The target is ATP-dependent dethiobiotin synthetase BioD from Puniceicoccales.

Target sequence: MPTVFITANDTGVGKTWVTTSVARILVRQGATVQVVKPVETGVASGEFGDAELVGAALQERVALQGKVTVHTLHRYALPMAPVESALREGATLDFDELVSELQALPNCDWRIIEGAGGLAVPLSTGETPRDWADFAQAIDADFVALVIEDRLGAINQARLLAHYAKAKSLNAGWWLNQPQPNVPAAVREVNESALADLNFPLWAAQDYCAELPRRLEAPWLMS

Starting nanobody, numbered sequentially: QVQLQESGGGLVQAGGSLRLSCAASGYDFDLLVLGWYRQAPGKEREFVAAIFGDVFVSYADSVKGRFTISRDNAKNTVYLQMNSLKPEDTAVYYCAAANLGFQKKRYWGQGTQVTVSS

Here is the predicted structure of the unmutated complex.
Amino acid sequence: MPTVFITANDTGVGKTWVTTSVARILVRQGATVQVVKPVETGVASGEFGDAELVGAALQERVALQGKVTVHTLHRYALPMAPVESALREGATLDFDELVSELQALPNCDWRIIEGAGGLAVPLSTGETPRDWADFAQAIDADFVALVIEDRLGAINQARLLAHYAKAKSLNAGWWLNQPQPNVPAAVREVNESALADLNFPLWAAQDYCAELPRRLEAPWLMS
Amino acid sequence: QVQLQESGGGLVQAGGSLRLSCAASGYDFDLLVLGWYRQAPGKEREFVAAIFGDVFVSYADSVKGRFTISRDNAKNTVYLQMNSLKPEDTAVYYCAAANLGFQKKRYWGQGTQVTVSS
Repeated sequence: MPTVFITANDTGVGKTWVTTSVARILVRQGATVQVVKPVETGVASGEFGDAELVGAALQERVALQGKVTVHTLHRYALPMAPVESALREGATLDFDELVSELQALPNCDWRIIEGAGGLAVPLSTGETPRDWADFAQAIDADFVALVIEDRLGAINQARLLAHYAKAKSLNAGWWLNQPQPNVPAAVREVNESALADLNFPLWAAQDYCAELPRRLEAPWLMS
Repeated sequence: QVQLQESGGGLVQAGGSLRLSCAASGYDFDLLVLGWYRQAPGKEREFVAAIFGDVFVSYADSVKGRFTISRDNAKNTVYLQMNSLKPEDTAVYYCAAANLGFQKKRYWGQGTQVTVSS
């Protein structure tokens, strides 16, 4: 089963918007898509979770209903890192159990997995904690989208993230996502040029809240 | 920038009804996750209801079956119909909005007081 892992340098960079765009492209190509949020933090009982909003957005904006399923494996109300939220709510987040839970989900044409926070956020305790990069390896993710906010400062964040993603041997590519309407075009153009030459291919550049990327070069999304 | 203006709060006897309104401006209303939160004296702000699109709604357990969230896209307005009100519903009610994928970067209204007398 083709598997895409959506991750980032930080929380709040628009991973869920990118997840929605990837799912929309694949559904429009005729695929069934499974959207998974393995761990969600900072979501009170009754609030919409990120995976649920992806499902809702696609049913409102895509003619092909019934092609998207959504799963949230663990949900914590406290707005903290996954391990800490679980601990404070009387639960234990177990990395190997999380991998097993994901792998037990039903088959579909594509699985899209959205991480919580950035790539190096821990998912276990102990002397050598495992993180989302280790999770992407353990599930053998076919593609890892590295979401970076398309703004001043993006190049620093991308260089740091690239070093870690390369050390983990991830099959990754950049997804630049404009975080607000007023990012100067010159900044965005420089970011695109710089990231295209930075260890991984540039798969997409997406304007603020655009339904689809302005620039889409991910081979696995091209039909 | 999204701007939110609540109205419709007031004093009501237990068992009564109120309808809150929230007019939204400044962004594409169709792209927003809209909701209501409330804060009682001495308590933290809590979730009440949310709506995305025309049909995707969610409610806190404490209000399910009594409150109804709805929206009017032509007026860029979200509503909270509150029926069978109880004294424990007394709070300042806040309208909230967020873009899809940026839910933790919510925009807030100034709030409207709802007081339910016993």

Every structure and outcome here is a computational prediction, not a measurement.

## Design 1

Problem: Is BioD predicted to be held more firmly after mutating the binder's phenylalanine 102 to arginine and glutamine 103 to serine?

Solution: No, far less firmly. In the parent, the best design so far, these CDR3 residues touch target Gly14 and Leu53 and hydrogen-bond to Asp50 and the Phe48 backbone. The mutant cannot be placed reliably, so its contacts are unknown.

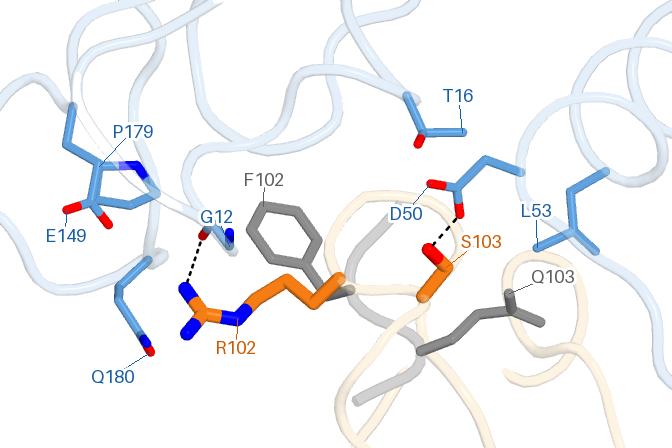
Phenylalanine 102 to arginine and glutamine 103 to serine, old side chains gray and new orange, with target Gly12, Asp50 and Leu53 in blue. The close-ups each come from a single predicted structure, whose polar contacts are dashed; the discussion ignores those that don't recur across predictions.

## Design 2

Problem: Is mutating leucine 31 to arginine and glycine 53 to lysine neutral for predicted binding?

Solution: No, it is detrimental. Arg31 in CDR1 keeps target Trp17 and adds Cys209, but Lys53 in CDR2 finds no lasting partner. Hydrogen bonds to target Glu60 and Phe48 disappear elsewhere, perhaps outweighing the gain.

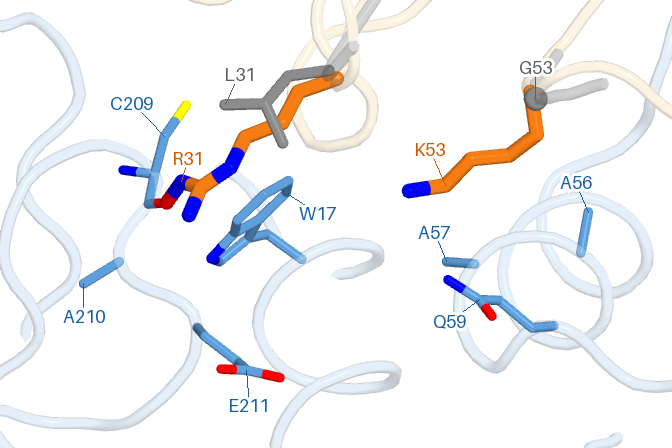
Leucine 31 to arginine and glycine 53 to lysine, with target Trp17, Ala57 and Cys209.

## Design 3

Problem: Will aspartate 28 to threonine and leucine 31 to tyrosine let the modelled binder engage BioD more strongly?

Solution: Yes, more strongly, and both carry forward. Tyr31 preserves leucine's contact with target Trp17, reaches Ala57 and hydrogen-bonds to Arg24 and Glu211. Position 28 makes no stable contact either way, so the hydroxyl-bearing ring is the likelier contributor.

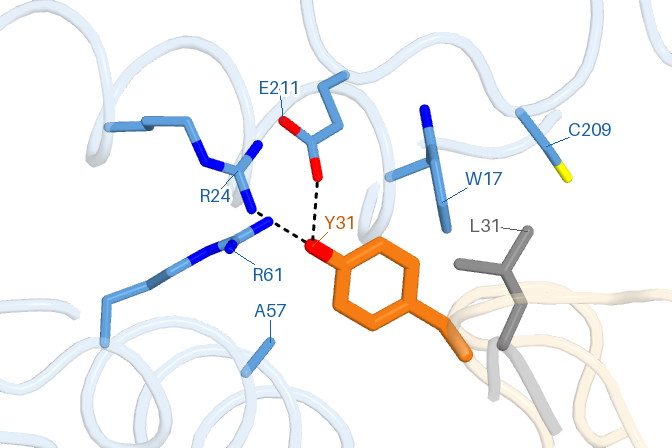
Leucine 31 to tyrosine, with target Trp17, Arg24 and Glu211.

## Design 4

Problem: Would glycine 53 to leucine with phenylalanine 56 to leucine give better or worse predicted binding?

Solution: Better, and this becomes the parent. The binder's new Leu53 rests against target Ala57, whereas glycine only grazes Glu60. Leu56 extends its position's reach from target Ala56 to Phe48, Glu52 and Leu53. Aliphatic side chains seem to suit this largely nonpolar patch, although binder Tyr31 loses its bond to target Arg24.

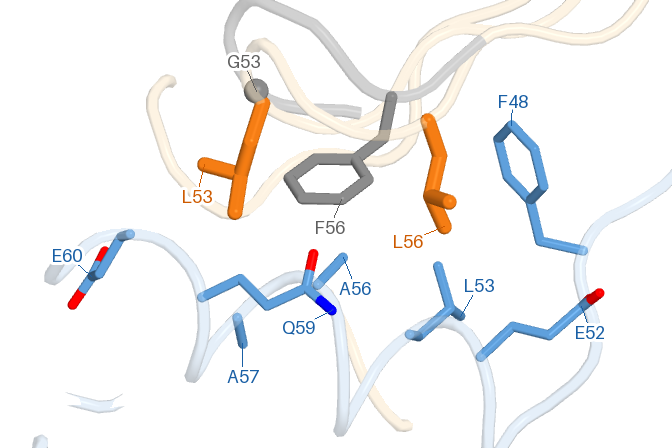
Glycine 53 and phenylalanine 56 to leucine, with target Phe48, Ala56 and Ala57.

## Design 5

Problem: Could leucine 100 to valine and arginine 106 to asparagine boost predicted affinity?

Solution: No, they likely reduce it. The shorter Val100 keeps target Trp17 and Leu53 but misses Thr16 and Thr20, while neutral Asn106 forfeits the salt bridge to target Glu47. Either loss could matter.

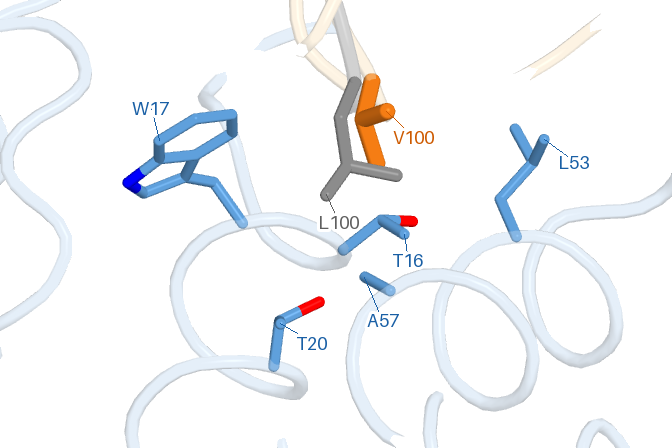
Leucine 100 to valine, with target Thr16, Trp17 and Thr20.

## Design 6

Problem: Do tyrosine 31 to phenylalanine and glycine 101 to glutamate leave BioD more firmly bound in the model?

Solution: No, less firmly. Either ring at 31 meets target Trp17, and Glu101 adds hydrogen bonds to the target backbone at Gly14 and Cys209. However, binder Leu100 loses target Thr20, and binder Phe102 loses Gly14. Partly burying a charge may also be costly.

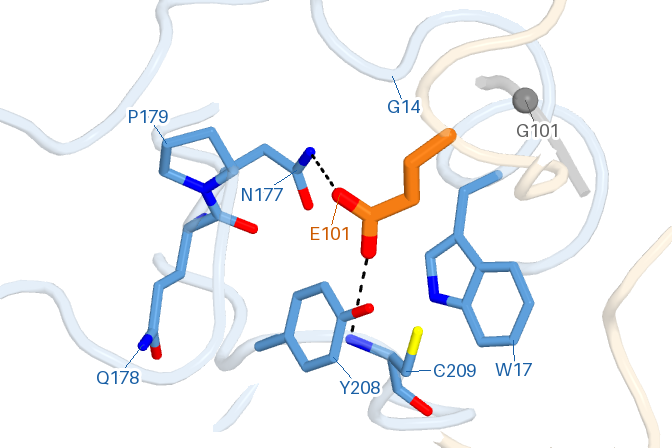
Glycine 101 to glutamate, with target Gly14, Trp17 and Cys209.

## Design 7

Problem: Are leucine 56 to phenylalanine and phenylalanine 102 to leucine neutral as far as computed binding goes?

Solution: No, the pair is detrimental. Phe56 gives up target Glu52 and Leu53. Leu102 retains only target Gly12, where the ring also covers Val13, Gly14 and Pro179. Poorer packing at either site is a plausible cause.

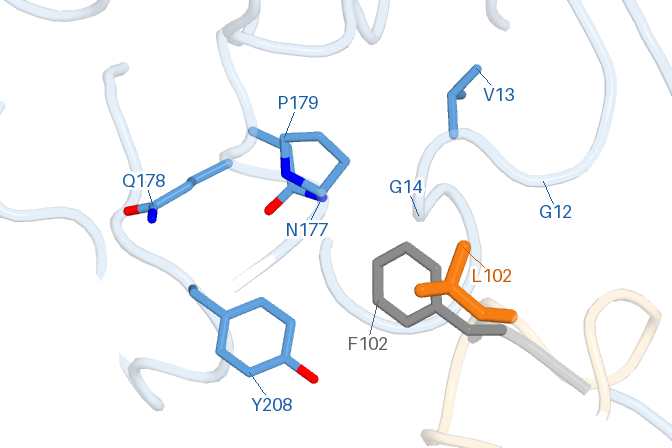
Phenylalanine 102 to leucine, with target Gly12, Val13, Gly14 and Pro179.

## Design 8

Problem: Will asparagine 99 to aspartate and glycine 101 to leucine strengthen predicted engagement?

Solution: Yes, and both join the parent. Where glycine only brushes the surface, Leu101 lies against target Thr16 and Trp17 and forms a backbone hydrogen bond with the latter. Binder Phe102 gains another with target Gly14. These gains apparently outweigh position 99 losing target Tyr208 and Cys209, and binder Leu100 losing Thr16, Trp17 and Thr20.

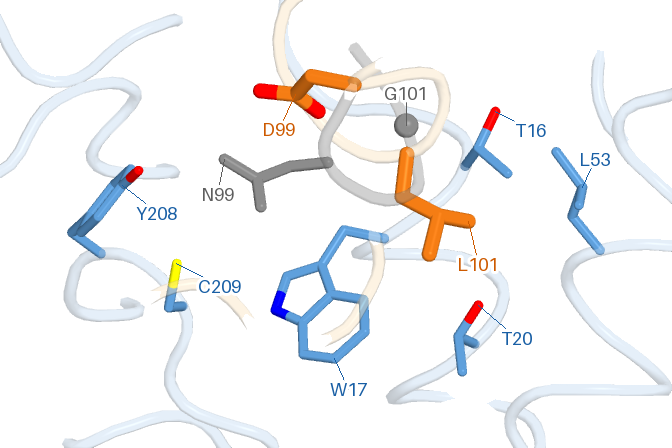
Asparagine 99 to aspartate and glycine 101 to leucine, with target Thr16, Trp17 and Tyr208.

## Design 9

Problem: Is a variant with tyrosine 31 to glutamine and isoleucine 51 to phenylalanine expected to bind better or worse than the parent?

Solution: Far worse. Gln31 still touches target Trp17 but lacks tyrosine's ring and its hydrogen bond to Glu211. Position 51 hardly reaches target Phe48 in either form. These modest changes do not fully explain so large a drop.

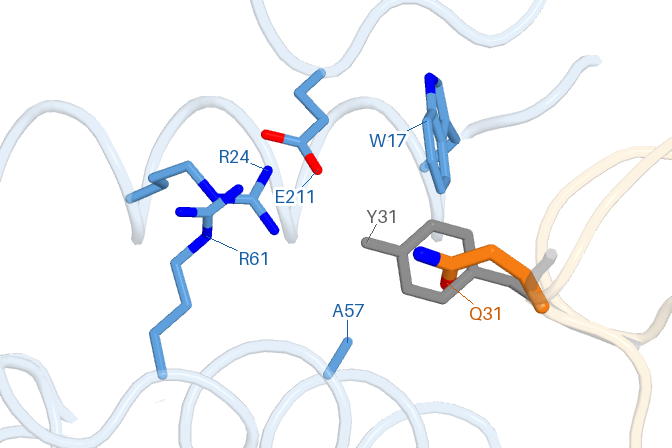
Tyrosine 31 to glutamine, with target Trp17 and Glu211.

## Design 10

Problem: Could phenylalanine 52 to isoleucine and leucine 56 to arginine raise modelled affinity?

Solution: No, it falls sharply. In CDR2, Ile52 keeps target Phe48 and Ala56 but loses Leu53 and Ala57. Arg56 loses target Ala56 and forms no salt bridge with Glu52. Both probably weaken the nonpolar cover over this helix.

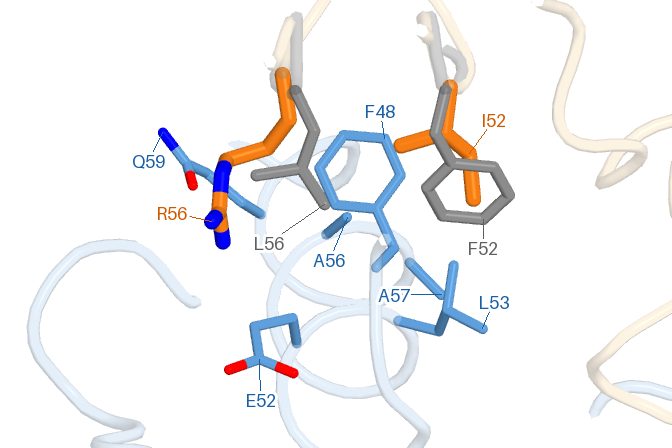
Phenylalanine 52 to isoleucine and leucine 56 to arginine, with target Phe48, Glu52 and Ala56.

## Design 11

Problem: Do phenylalanine 52 to isoleucine and leucine 101 to methionine give a firmer predicted hold?

Solution: No, a weaker one. Met101 keeps leucine's contacts and adds target Thr20 and Leu53, but Ile52 again misses target Ala57. The smaller setback than in design 10 could reflect keeping Leu56 or adding Met101.

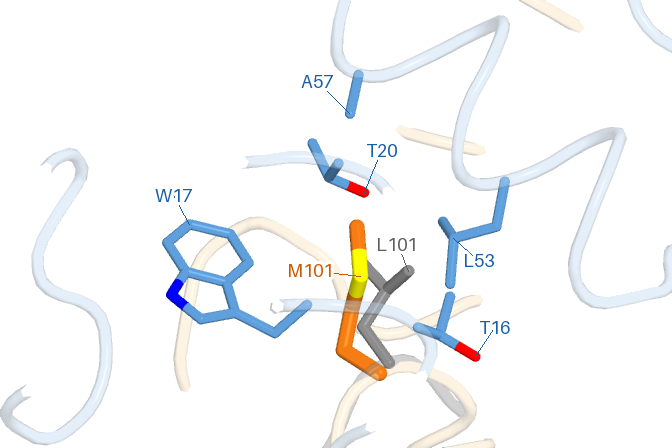
Leucine 101 to methionine, with target Trp17, Thr20 and Leu53.

## Design 12

Problem: Is mutating phenylalanine 52 to aspartate and lysine 104 to valine predicted to be neutral?

Solution: No, it is highly detrimental, and no reliable binding geometry emerges. The mutations put a charge where the parent's ring meets nonpolar target Phe48, Leu53, Ala56 and Ala57, and remove the lysine that pairs with target Asp50. Either could be responsible.

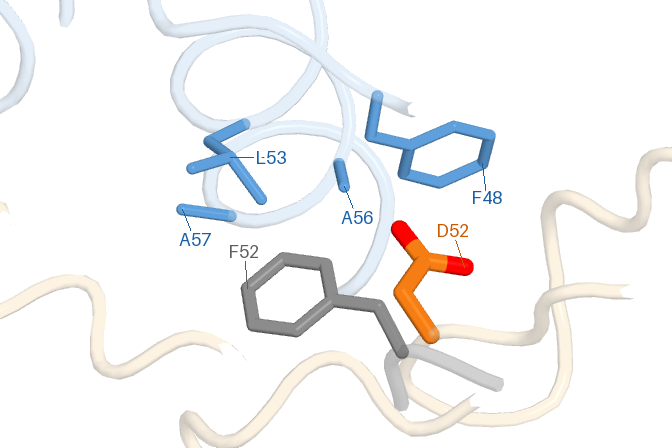
Phenylalanine 52 to aspartate, with target Phe48, Leu53, Ala56 and Ala57.

## Design 13

Problem: Would phenylalanine 52 to leucine with leucine 56 to isoleucine make computed binding better or worse?

Solution: Much worse. Leu52 loses target Leu53 and Ala57, and Ile56 loses target Glu52. Both replacements are hydrophobic, which suggests that size and shape also matter here.

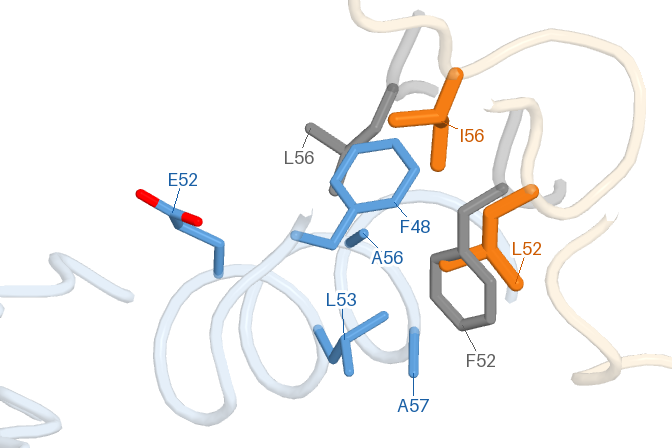
Phenylalanine 52 to leucine and leucine 56 to isoleucine, with target Glu52, Leu53 and Ala57.

## Design 14

Problem: Could alanine 50 to methionine and phenylalanine 102 to serine boost expected affinity?

Solution: No, they likely lower it. Met50 in CDR2 keeps target Phe48 and adds Glu47. Ser102 trades target Gly14, Trp17, Tyr208 and Cys209 for Pro179 and Gln180, and binder Leu101 and Lys104 lose their backbone bond and salt bridge, respectively. The ring may help seat CDR3.

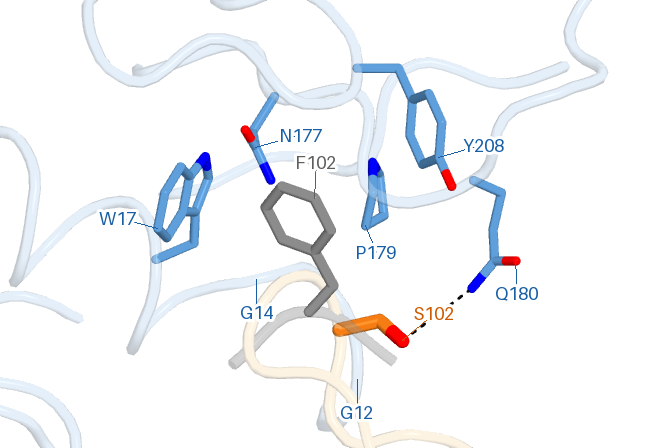
Phenylalanine 102 to serine, with target Trp17, Pro179 and Gln180.

## What the predictions favor

Design 8 is the best overall, with far better predicted binding than the start. It carries Thr28, Tyr31, Leu53, Leu56, Asp99 and Leu101.

Final sequence: QVQLQESGGGLVQAGGSLRLSCAASGYTFDYLVLGWYRQAPGKEREFVAAIFLDVLVSYADSVKGRFTISRDNAKNTVYLQMNSLKPEDTAVYYCAAADLLFQKKRYWGQGTQVTVSS

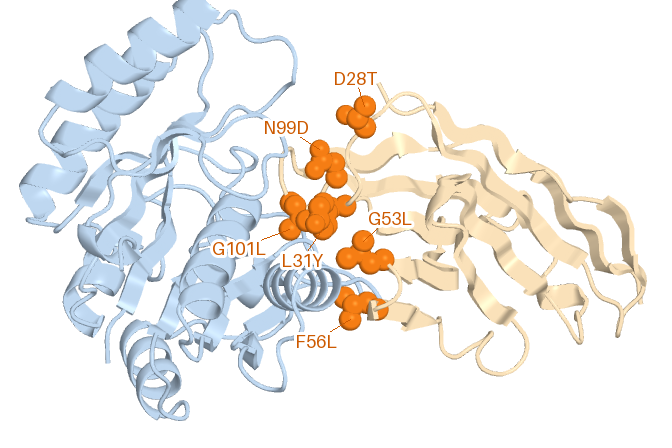
The final complex, target pale blue and binder pale orange, with mutated side chains as orange spheres.

Because the mutations come in pairs, individual preferences are inferred. In CDR2, the predictions favor aromatic Phe52 and leucines at 53 and 56, covering target Phe48 and the neighboring helix. Around target Trp17, they favor a tyrosine at 31 that can also hydrogen-bond to target Glu211, a leucine at 101 and an aromatic ring at 102. The best design also keeps Leu100 against target Leu53, and positively charged Lys104 and Arg106 opposite target Asp50 and Glu47.

The predictions disfavor smaller side chains at binder positions 52 and 102, charges at 52, 53, 56 or 101, and removal of either salt bridge.